# Editing a Nanobody Against DNA Polymerase V

The surface this nanobody covers is a loop and the helices that flank it. The loop presents aromatic rings, a proline and two asparagines, while the helices add charged side chains, many of them positive. The target is DNA polymerase V from Enterobacteriaceae, though the sequence may represent just one domain.

Target: MPRKSEVGAAFRAAIELNPKGYKCLRTTDFVRELRARNWPFNNSDANAWIRRYQPDFVDKTEGEGDNRYWILRNMGRVH

Starting nanobody: EVQLVESGGGLVQAGGSLRLSCAASGFTFSIANMYWYRQAPGKEREWVAAIYSNGEIAYADSVKGRFTISRDNSKNTVYLQMNSLKPEDTAVYYCNVLWLRDGLPIADYWGQGTQVTVSS

A model of the two together, with the target as the first chain:
């Protein structure tokens, strides 16, 4: 069984900066990094992991499908 | 108790074909994600193919177009059809089931493995 640290490492490796400077990733990029570490998640399993363990990333996808666009939410917001 | 028993390995010439079988018991087969891995001497175990509970299939790049994973839920069996075999495919092949909850691995089970040897 792959180690839990390898899943987190794959997630961090999939993070990019978008043109506005926000941290973001696509589900398929996370799946690619997981595959490189012998973790053959599909998009559904990868999305479930993000929802559970990366709650500061929000799903900003426009449209349907399981290849989601995840963006790190702005922690500096006033209420 | 979960049991996975691989069969169908053997010696084959390069360019040949083999079909591996994995007979499964002790769990609800139809809802399981099933995987094939392989391990060559002196190397780490590597993923080969996956068949997911939703019917989705995926392959490692090194075997795409040559290997086909399938399952027969009536026989609780997963298969790996290996065509156009190369000496680099020589390994012990393992059947695996992995249980996930919210993407977290909570248990995995492995078969004993079956040897595949591809001669040049």
């Amino acid at each position: 069984m792959p180690r839990k640290s390898e899943v987190g490492a794959a997630f961090r490796a999939a993070i990019e900066l978008n043109p506005k400077g926000y941290k973001c990733l696509r589900t398929t990029d996370f799946v690619r990094e997981l595959r490189a570490r012998n973790w053959p998640f599909n998009n559904s399993d990868a999305n479930a992991w993000i929802r559970r363990y990366q709650p500061d990333f929000v799903d900003k996808t426009e449209g349907e499908g399981d290849n989601r666009y995840w963006i790190l939410r702005n922690m500096g917001r006033v209420h | 108790e979960v049991q996975l028993v691989e069969s169908g390995g053997g010696l084959v010439q390069a360019g040949g074909s083999l079909r591996l079988s994995c007979a499964a018991s002790g769990f609800t087969f139809s809802i399981a994600n099933m995987y094939w891995y392989r391990q060559a001497p002196g190397k780490e175990r590597e993923w080969v193919a996956a068949i997911y509970s939703n019917g989705e299939i995926a392959y490692a790049d090194s075997v795409k177009g040559r290997f086909t994973i399938s399952r027969d839920n009536s026989k609780n069996t997963v298969y790996l059809q290996m065509n156009s075999l190369k000496p680099e495919d020589t390994a012990v092949y393992y059947c695996n089931v992995l249980w996930l909850r919210d993407g977290l691995p909570i248990a995995d089970y492995w078969g004993q493995g079956t040897q595949v040897t591809v001669s040049s």

Numbering runs sequentially along each chain rather than following an antibody scheme. At the start, the binder's framework and first two binding loops, CDR1 and CDR2, gather around the target loop from Asn38 to Asn42. CDR3 touches target Trp39 and reaches across to the helices.

Each design is compared with the template, the best design so far. However plausible they look, all the structures and binding effects here are computed predictions, and none has been measured.

## Y52I

Would the binder be expected to bind better or worse after Y52I?

Result: Far worse, by prediction. Tyr52 in CDR2 hydrogen-bonds to the backbone of target Pro40 and rests against Phe41 and Asn42. With isoleucine, the binder cannot be placed reliably on the target. A branched side chain may be a poor substitute for a flat ring here.

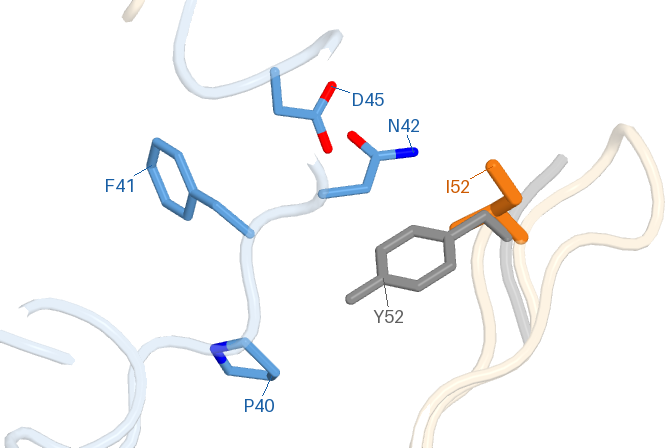
Y52I laid onto the template's pose near target Pro40, Phe41 and Asn42, with the old side chain gray, the new one orange and target residues blue. Each close-up shows one of several predicted models, with close polar atoms joined by dashes; the description keeps to bonds found in a majority of the models.

## F29I, L104A and P105F

Do F29I, L104A and P105F together reduce the binder's predicted affinity?

Result: No, they are predicted to raise it. In CDR3, position 104 trades target Lys4 and Tyr53 for Arg52, while position 105 moves from target Trp39 to Lys4. Binder Asp102 loses its salt bridge to target Arg52. Position 29 in CDR1 makes no lasting contact before or after. No single edit can take the credit, and all three enter the template.

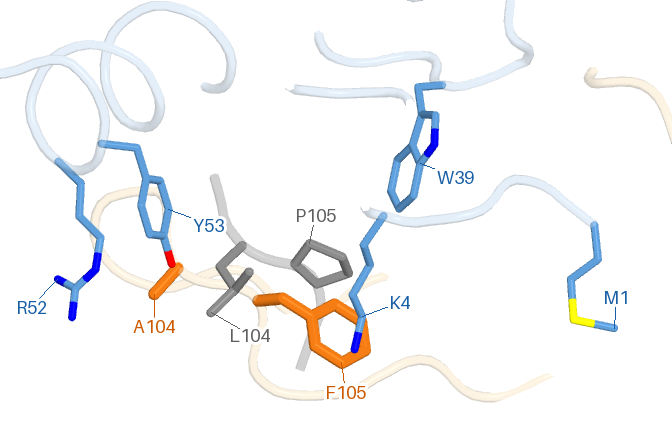
P105F and L104A with target Lys4, Trp39, Arg52 and Tyr53.

## Y52T

How would you classify the modelled effect of Y52T on affinity: enhancing, neutral or detrimental?

Result: Detrimental, as modelled. Binder Thr52 keeps none of tyrosine's contacts with target Pro40, Phe41 and Asn42, and the nanobody docks differently. Threonine has a hydroxyl too, but probably lacks the reach and surface of the ring.

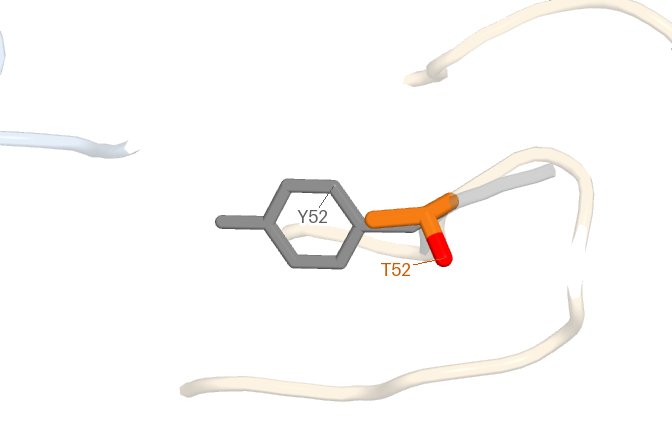
Y52T, with the template laid onto the new pose.

## F105L

So if I introduce F105L, does predicted binding go down?

Result: No, it is expected to hold about steady. Phe105 in CDR3 leans on target Lys4, whereas leucine finds no consistent partner. Elsewhere, target Arg3 gains hydrogen bonds from binder Tyr37 and Asn96 and a salt bridge from binder Asp108, which may offset the loss. The template keeps Phe105.

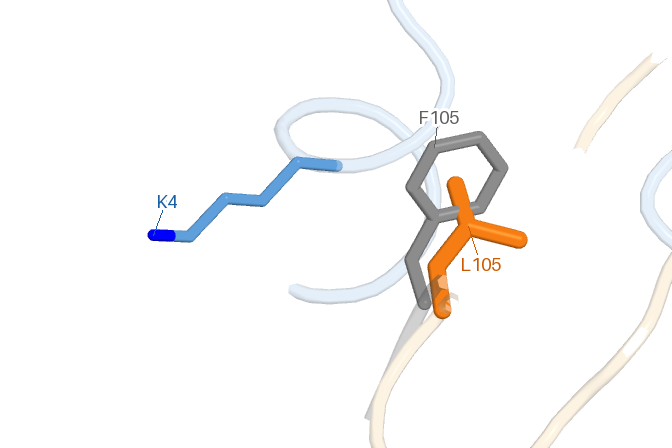
F105L beside target Lys4.

## E56T

Is predicted binding gained or reduced with E56T?

Result: Sharply reduced, in the model. Glu56 in CDR2 lies against target Asn42 and hydrogen-bonds to it. The shorter threonine only grazes that residue, and the binder shifts. Glutamate's reach toward the asparagine amide may help hold CDR2 in place.

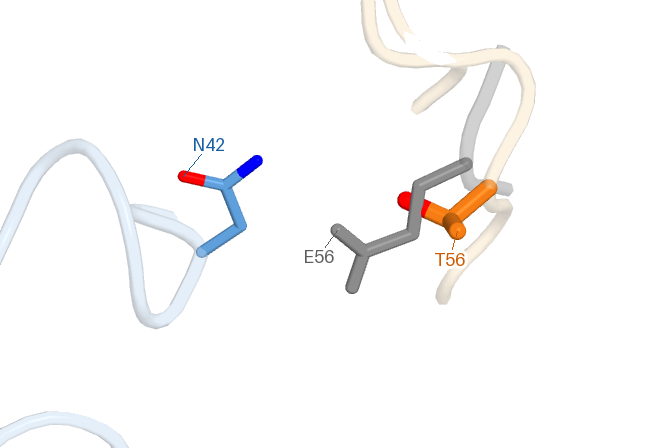
E56T beside target Asn42.

## Y35W, G103A and A104T

True or false: Y35W, G103A and A104T together would boost predicted affinity?

Result: False; computed affinity falls steeply. In the template, Tyr35 in CDR1 sits on target Pro40. In CDR3, Gly103 skims a target helix and Ala104 meets that helix's Arg52. The variant has no dependable docked structure. Every edit adds bulk, so crowding is plausible, but their effects cannot be separated.

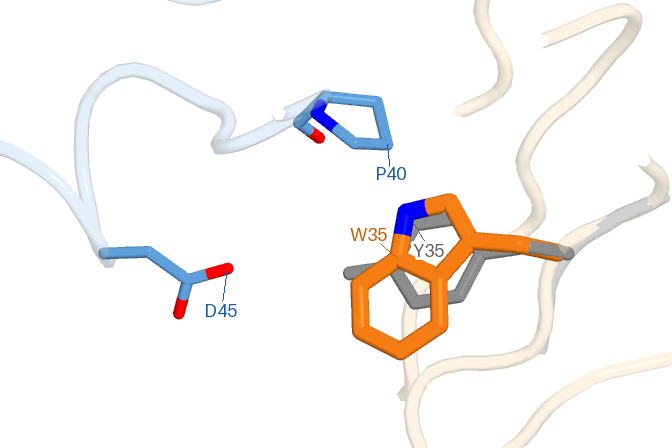
Y35W laid onto the template's pose near target Pro40 and Asp45.

## R101Y, A104Y and F105P

Would modelled binding be better or worse after R101Y, A104Y and F105P?

Result: Worse, the prediction says. All three sit in CDR3. Position 101 only brushes target Arg52 either way, Tyr104 leaves target Arg52 for Tyr53, and the restored Pro105 returns from target Lys4 to Trp39. The alanine and phenylalanine pairing may suit this surface better, though position 101 could also contribute.

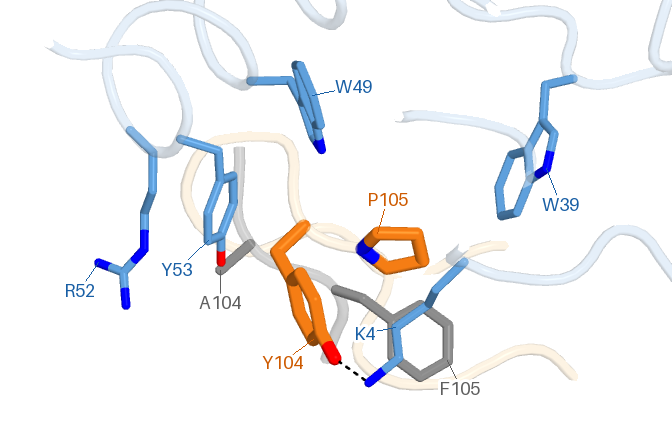
F105P and A104Y with target Lys4, Trp39, Arg52 and Tyr53.

## Y35I, Y52D and A104D

Does combining Y35I, Y52D and A104D reduce predicted affinity?

Result: Yes, it is predicted to reduce it. Binder Ile35 still touches target Pro40, and binder Asp104 keeps target Arg52 while adding a hydrogen bond to Tyr53. Binder Asp52 bonds to target Asn42 but gives up Pro40 and Phe41, and binder Glu56 loses its hold on Asn42. Those losses may outweigh the new hydrogen bonds, including ones from binder Trp47 and Phe105.

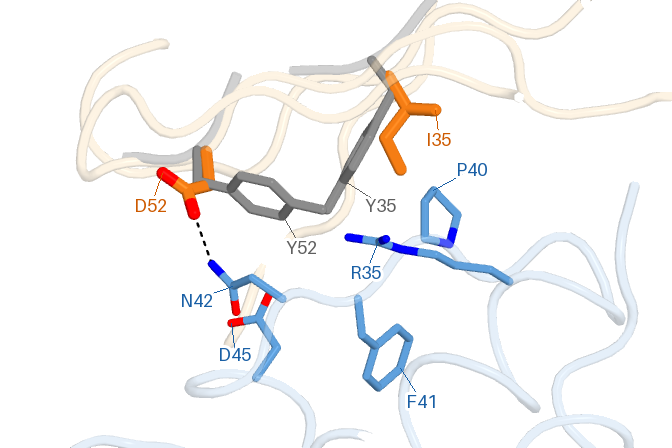
Y52D and Y35I with target Pro40, Phe41 and Asn42.

## Y35R, Y52L and G103N

Is the computed effect of Y35R, Y52L and G103N on affinity enhancing, neutral or detrimental?

Result: Strongly detrimental, as computed. The binder loses both tyrosines that meet target Pro40, along with the glycine beside the target helix. No trustworthy arrangement of the complex emerges, so there are no new contacts to show which edit matters most.

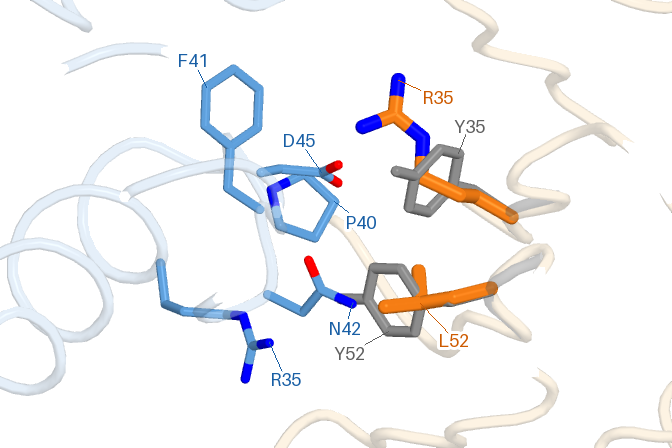
Y52L and Y35R laid onto the template's pose near target Pro40, Phe41 and Asn42.

## Y52F

If I introduce Y52F, does modelled binding go down?

Result: No, it is predicted to go up. Without its hydroxyl, binder residue 52 cannot hydrogen-bond to the backbone of target Pro40, but the ring now lies against Pro40, Phe41 and Asn42. Binder Tyr35 takes over the backbone bond. Binder Asn54 and Asn96 gain hydrogen bonds to target Asn42 and Arg3, respectively, while binder Glu56 and Leu98 lose some packing.

Set beside isoleucine and threonine, this suggests that the ring is what matters at position 52. Phe52 joins the template.

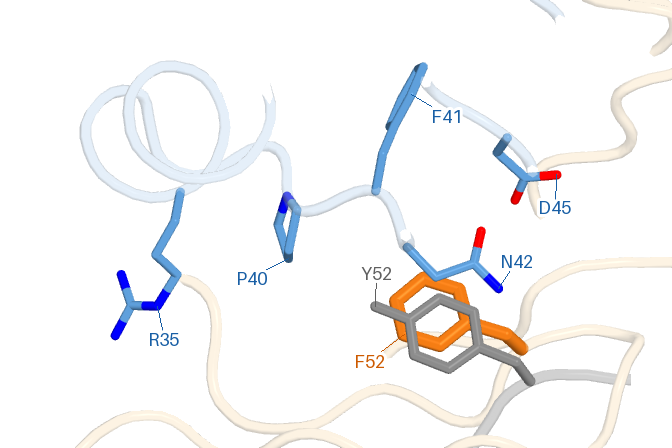
Y52F with target Pro40, Phe41 and Asn42.

## G103M

Is computed binding gained or reduced with G103M?

Result: Greatly reduced, by prediction. Gly103 in CDR3 lightly touches target Ala48, Trp49, Arg52 and Tyr53. Methionine presses on Ala48 and Arg52 and bonds to the latter through its backbone. Despite gains here and elsewhere, binder Leu98 and Phe105 lose target Arg3, and binder Leu100 loses target Phe41. Making room for a side chain may displace the rest of CDR3.

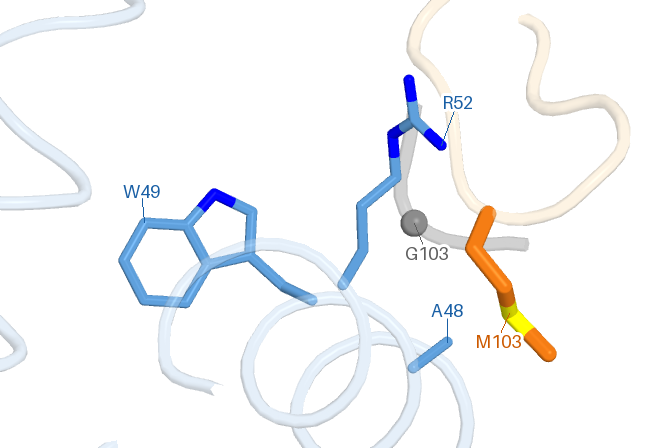
G103M with target Ala48, Trp49 and Arg52.

## G103R

True or false: G103R would boost the binder's modelled affinity?

Result: False; predicted affinity goes far down. Binder Arg103 makes a backbone hydrogen bond to target Arg52, but binder Ala104 loses that partner, and binder Asn96 and Leu98 let go of target Arg3. Charge repulsion could contribute, but neutral methionine also fares badly, so losing glycine is the likelier shared cause.

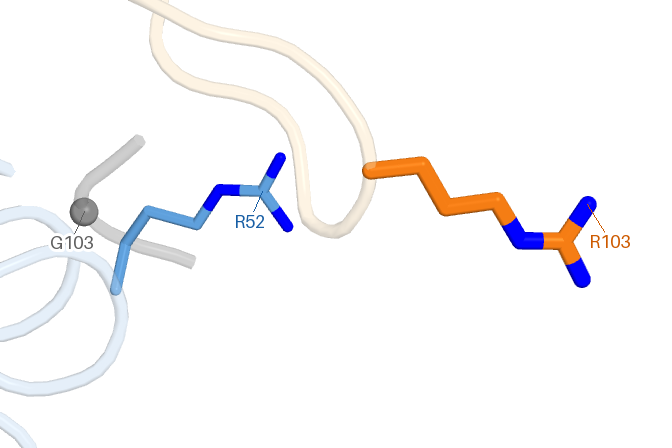
G103R beside target Arg52, with the template laid onto the new pose.

## L100V

Should we expect better or worse binding after L100V?

Result: Worse, according to the model. Leu100 in CDR3 nestles against target Phe41 and Asp45. Valine, one carbon shorter, loses Phe41 and scarcely reaches Asp45. Binder Phe105 picks up target Phe41 but leaves Arg3, as does binder Leu98. Valine appears too short to fill leucine's place.

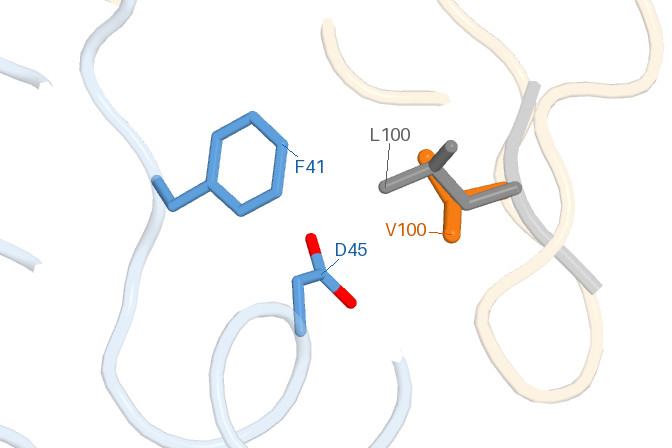
L100V with target Phe41 and Asp45.

## A58D

Does A58D reduce the binder's computed affinity for the target?

Result: No, it raises the predicted affinity. Ala58 in CDR2 has no regular partner on the target, while aspartate forms a salt bridge with target Arg35. Binder Tyr37 also settles against target Asn38. The gain probably comes from pairing opposite charges at a previously idle position. Asp58 is carried into the template.

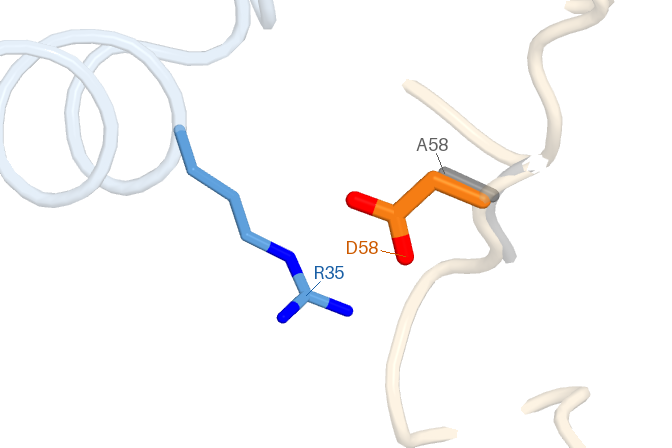
A58D beside target Arg35.

## L100D

Would you class the predicted effect of L100D on affinity as enhancing, neutral or detrimental?

Result: Severely detrimental, in the prediction. Binder Asp100 loses leucine's contacts with target Phe41 and Asp45, and binder Asp102 loses its backbone bond to target Arg52. A short, charged side chain is probably a poor match for the ring of Phe41, and Asp45 may repel it.

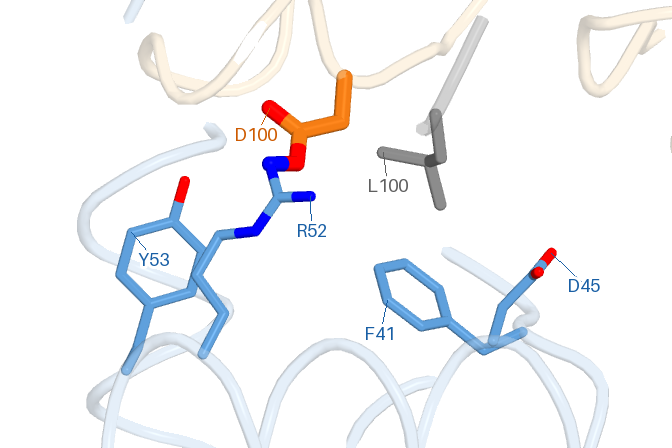
L100D with target Phe41, Asp45, Arg52 and Tyr53.

## L100F

So if I introduce L100F, is binding expected to go down?

Result: Yes, predicted binding drops. Binder Phe100 meets target Phe41 and Asp45 just as leucine does, so these contacts do not explain the result. Elsewhere, binder Asn96 and Leu98 lose target Arg3, and target Trp39 swaps binder Tyr37 for Leu98. The larger ring may nudge its neighbours out of position.

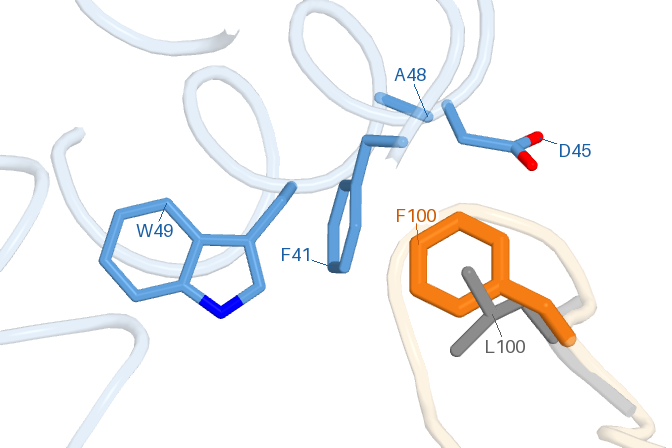
L100F with target Phe41, Asp45, Ala48 and Trp49.

## G103F

Is modelled binding gained or reduced with G103F?

Result: Heavily reduced, as modelled. For all its size, binder Phe103 makes only glancing contact with target Arg52 and Tyr53. Binder Ala104 gains a backbone bond to target Tyr53 but leaves Arg52, and binder Leu100 leaves target Phe41. As with methionine and arginine, the loop seems to need glycine's small size or backbone freedom.

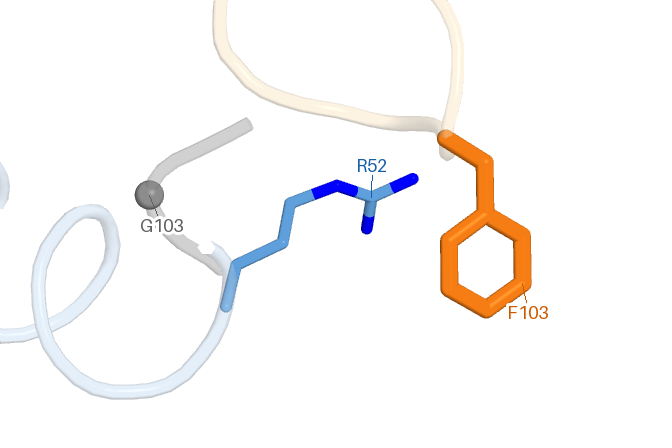
G103F beside target Arg52, with the template laid onto the new pose.

## Y35E

True or false: Y35E would boost computed affinity?

Result: False; predicted affinity drops a long way. Glu35 in CDR1 still touches target Pro40 but lacks tyrosine's hydrogen bond to its backbone. Binder Tyr37 loses its packing against target Asn38 and Trp39, and binder Tyr59 loses its backbone bond to target Arg35, although CDR3 gains some contacts. Tucking a charge against proline's nonpolar ring is probably costly.

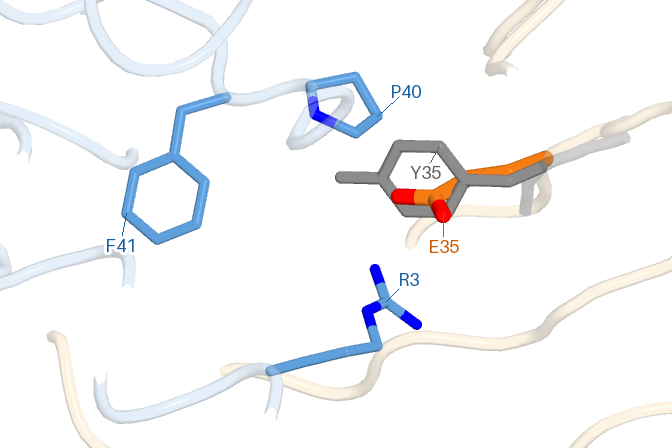
Y35E with target Arg3, Pro40 and Phe41.

## The resulting nanobody

The best design carries F29I, Y52F, A58D, L104A and P105F. It is predicted to bind far better than the starting nanobody, and its interface is modelled with confidence.

Final sequence: EVQLVESGGGLVQAGGSLRLSCAASGFTISIANMYWYRQAPGKEREWVAAIFSNGEIDYADSVKGRFTISRDNSKNTVYLQMNSLKPEDTAVYYCNVLWLRDGAFIADYWGQGTQVTVSS

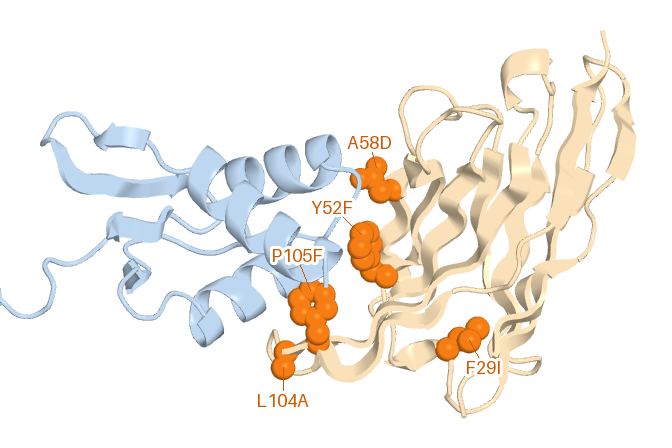
The whole final complex, with the target pale blue, the binder pale orange and side chains that differ from the start as orange spheres.

## What this target wants from a binder

Along the target loop, the predictions favor aromatic rings with hydrogen-bonding partners around them. Binder Phe52 covers target Pro40 through Asn42, while binder Tyr35 supplies the bond to the Pro40 backbone. The long, polar Glu56 of the binder reaches target Asn42. Framework residues Tyr37, Arg45 and Trp47 hold target Asn38, though no edit tests them.

Against the helices, the predictions favor an acidic side chain at binder position 58, facing target Arg35, and a medium-sized nonpolar leucine at binder position 100. In CDR3 they also favor glycine at 103. Ala104 and Phe105 help as part of a set with Ile29, and leucine serves about as well at 105.

The binder changes to avoid, on these predictions, are removing the ring at 52, putting an acid at 35, shortening Glu56, making position 100 smaller, bulkier or acidic, and adding a large side chain at 103. A new contact at the edited position is not enough by itself, so check what the rest of the interface gives up in exchange.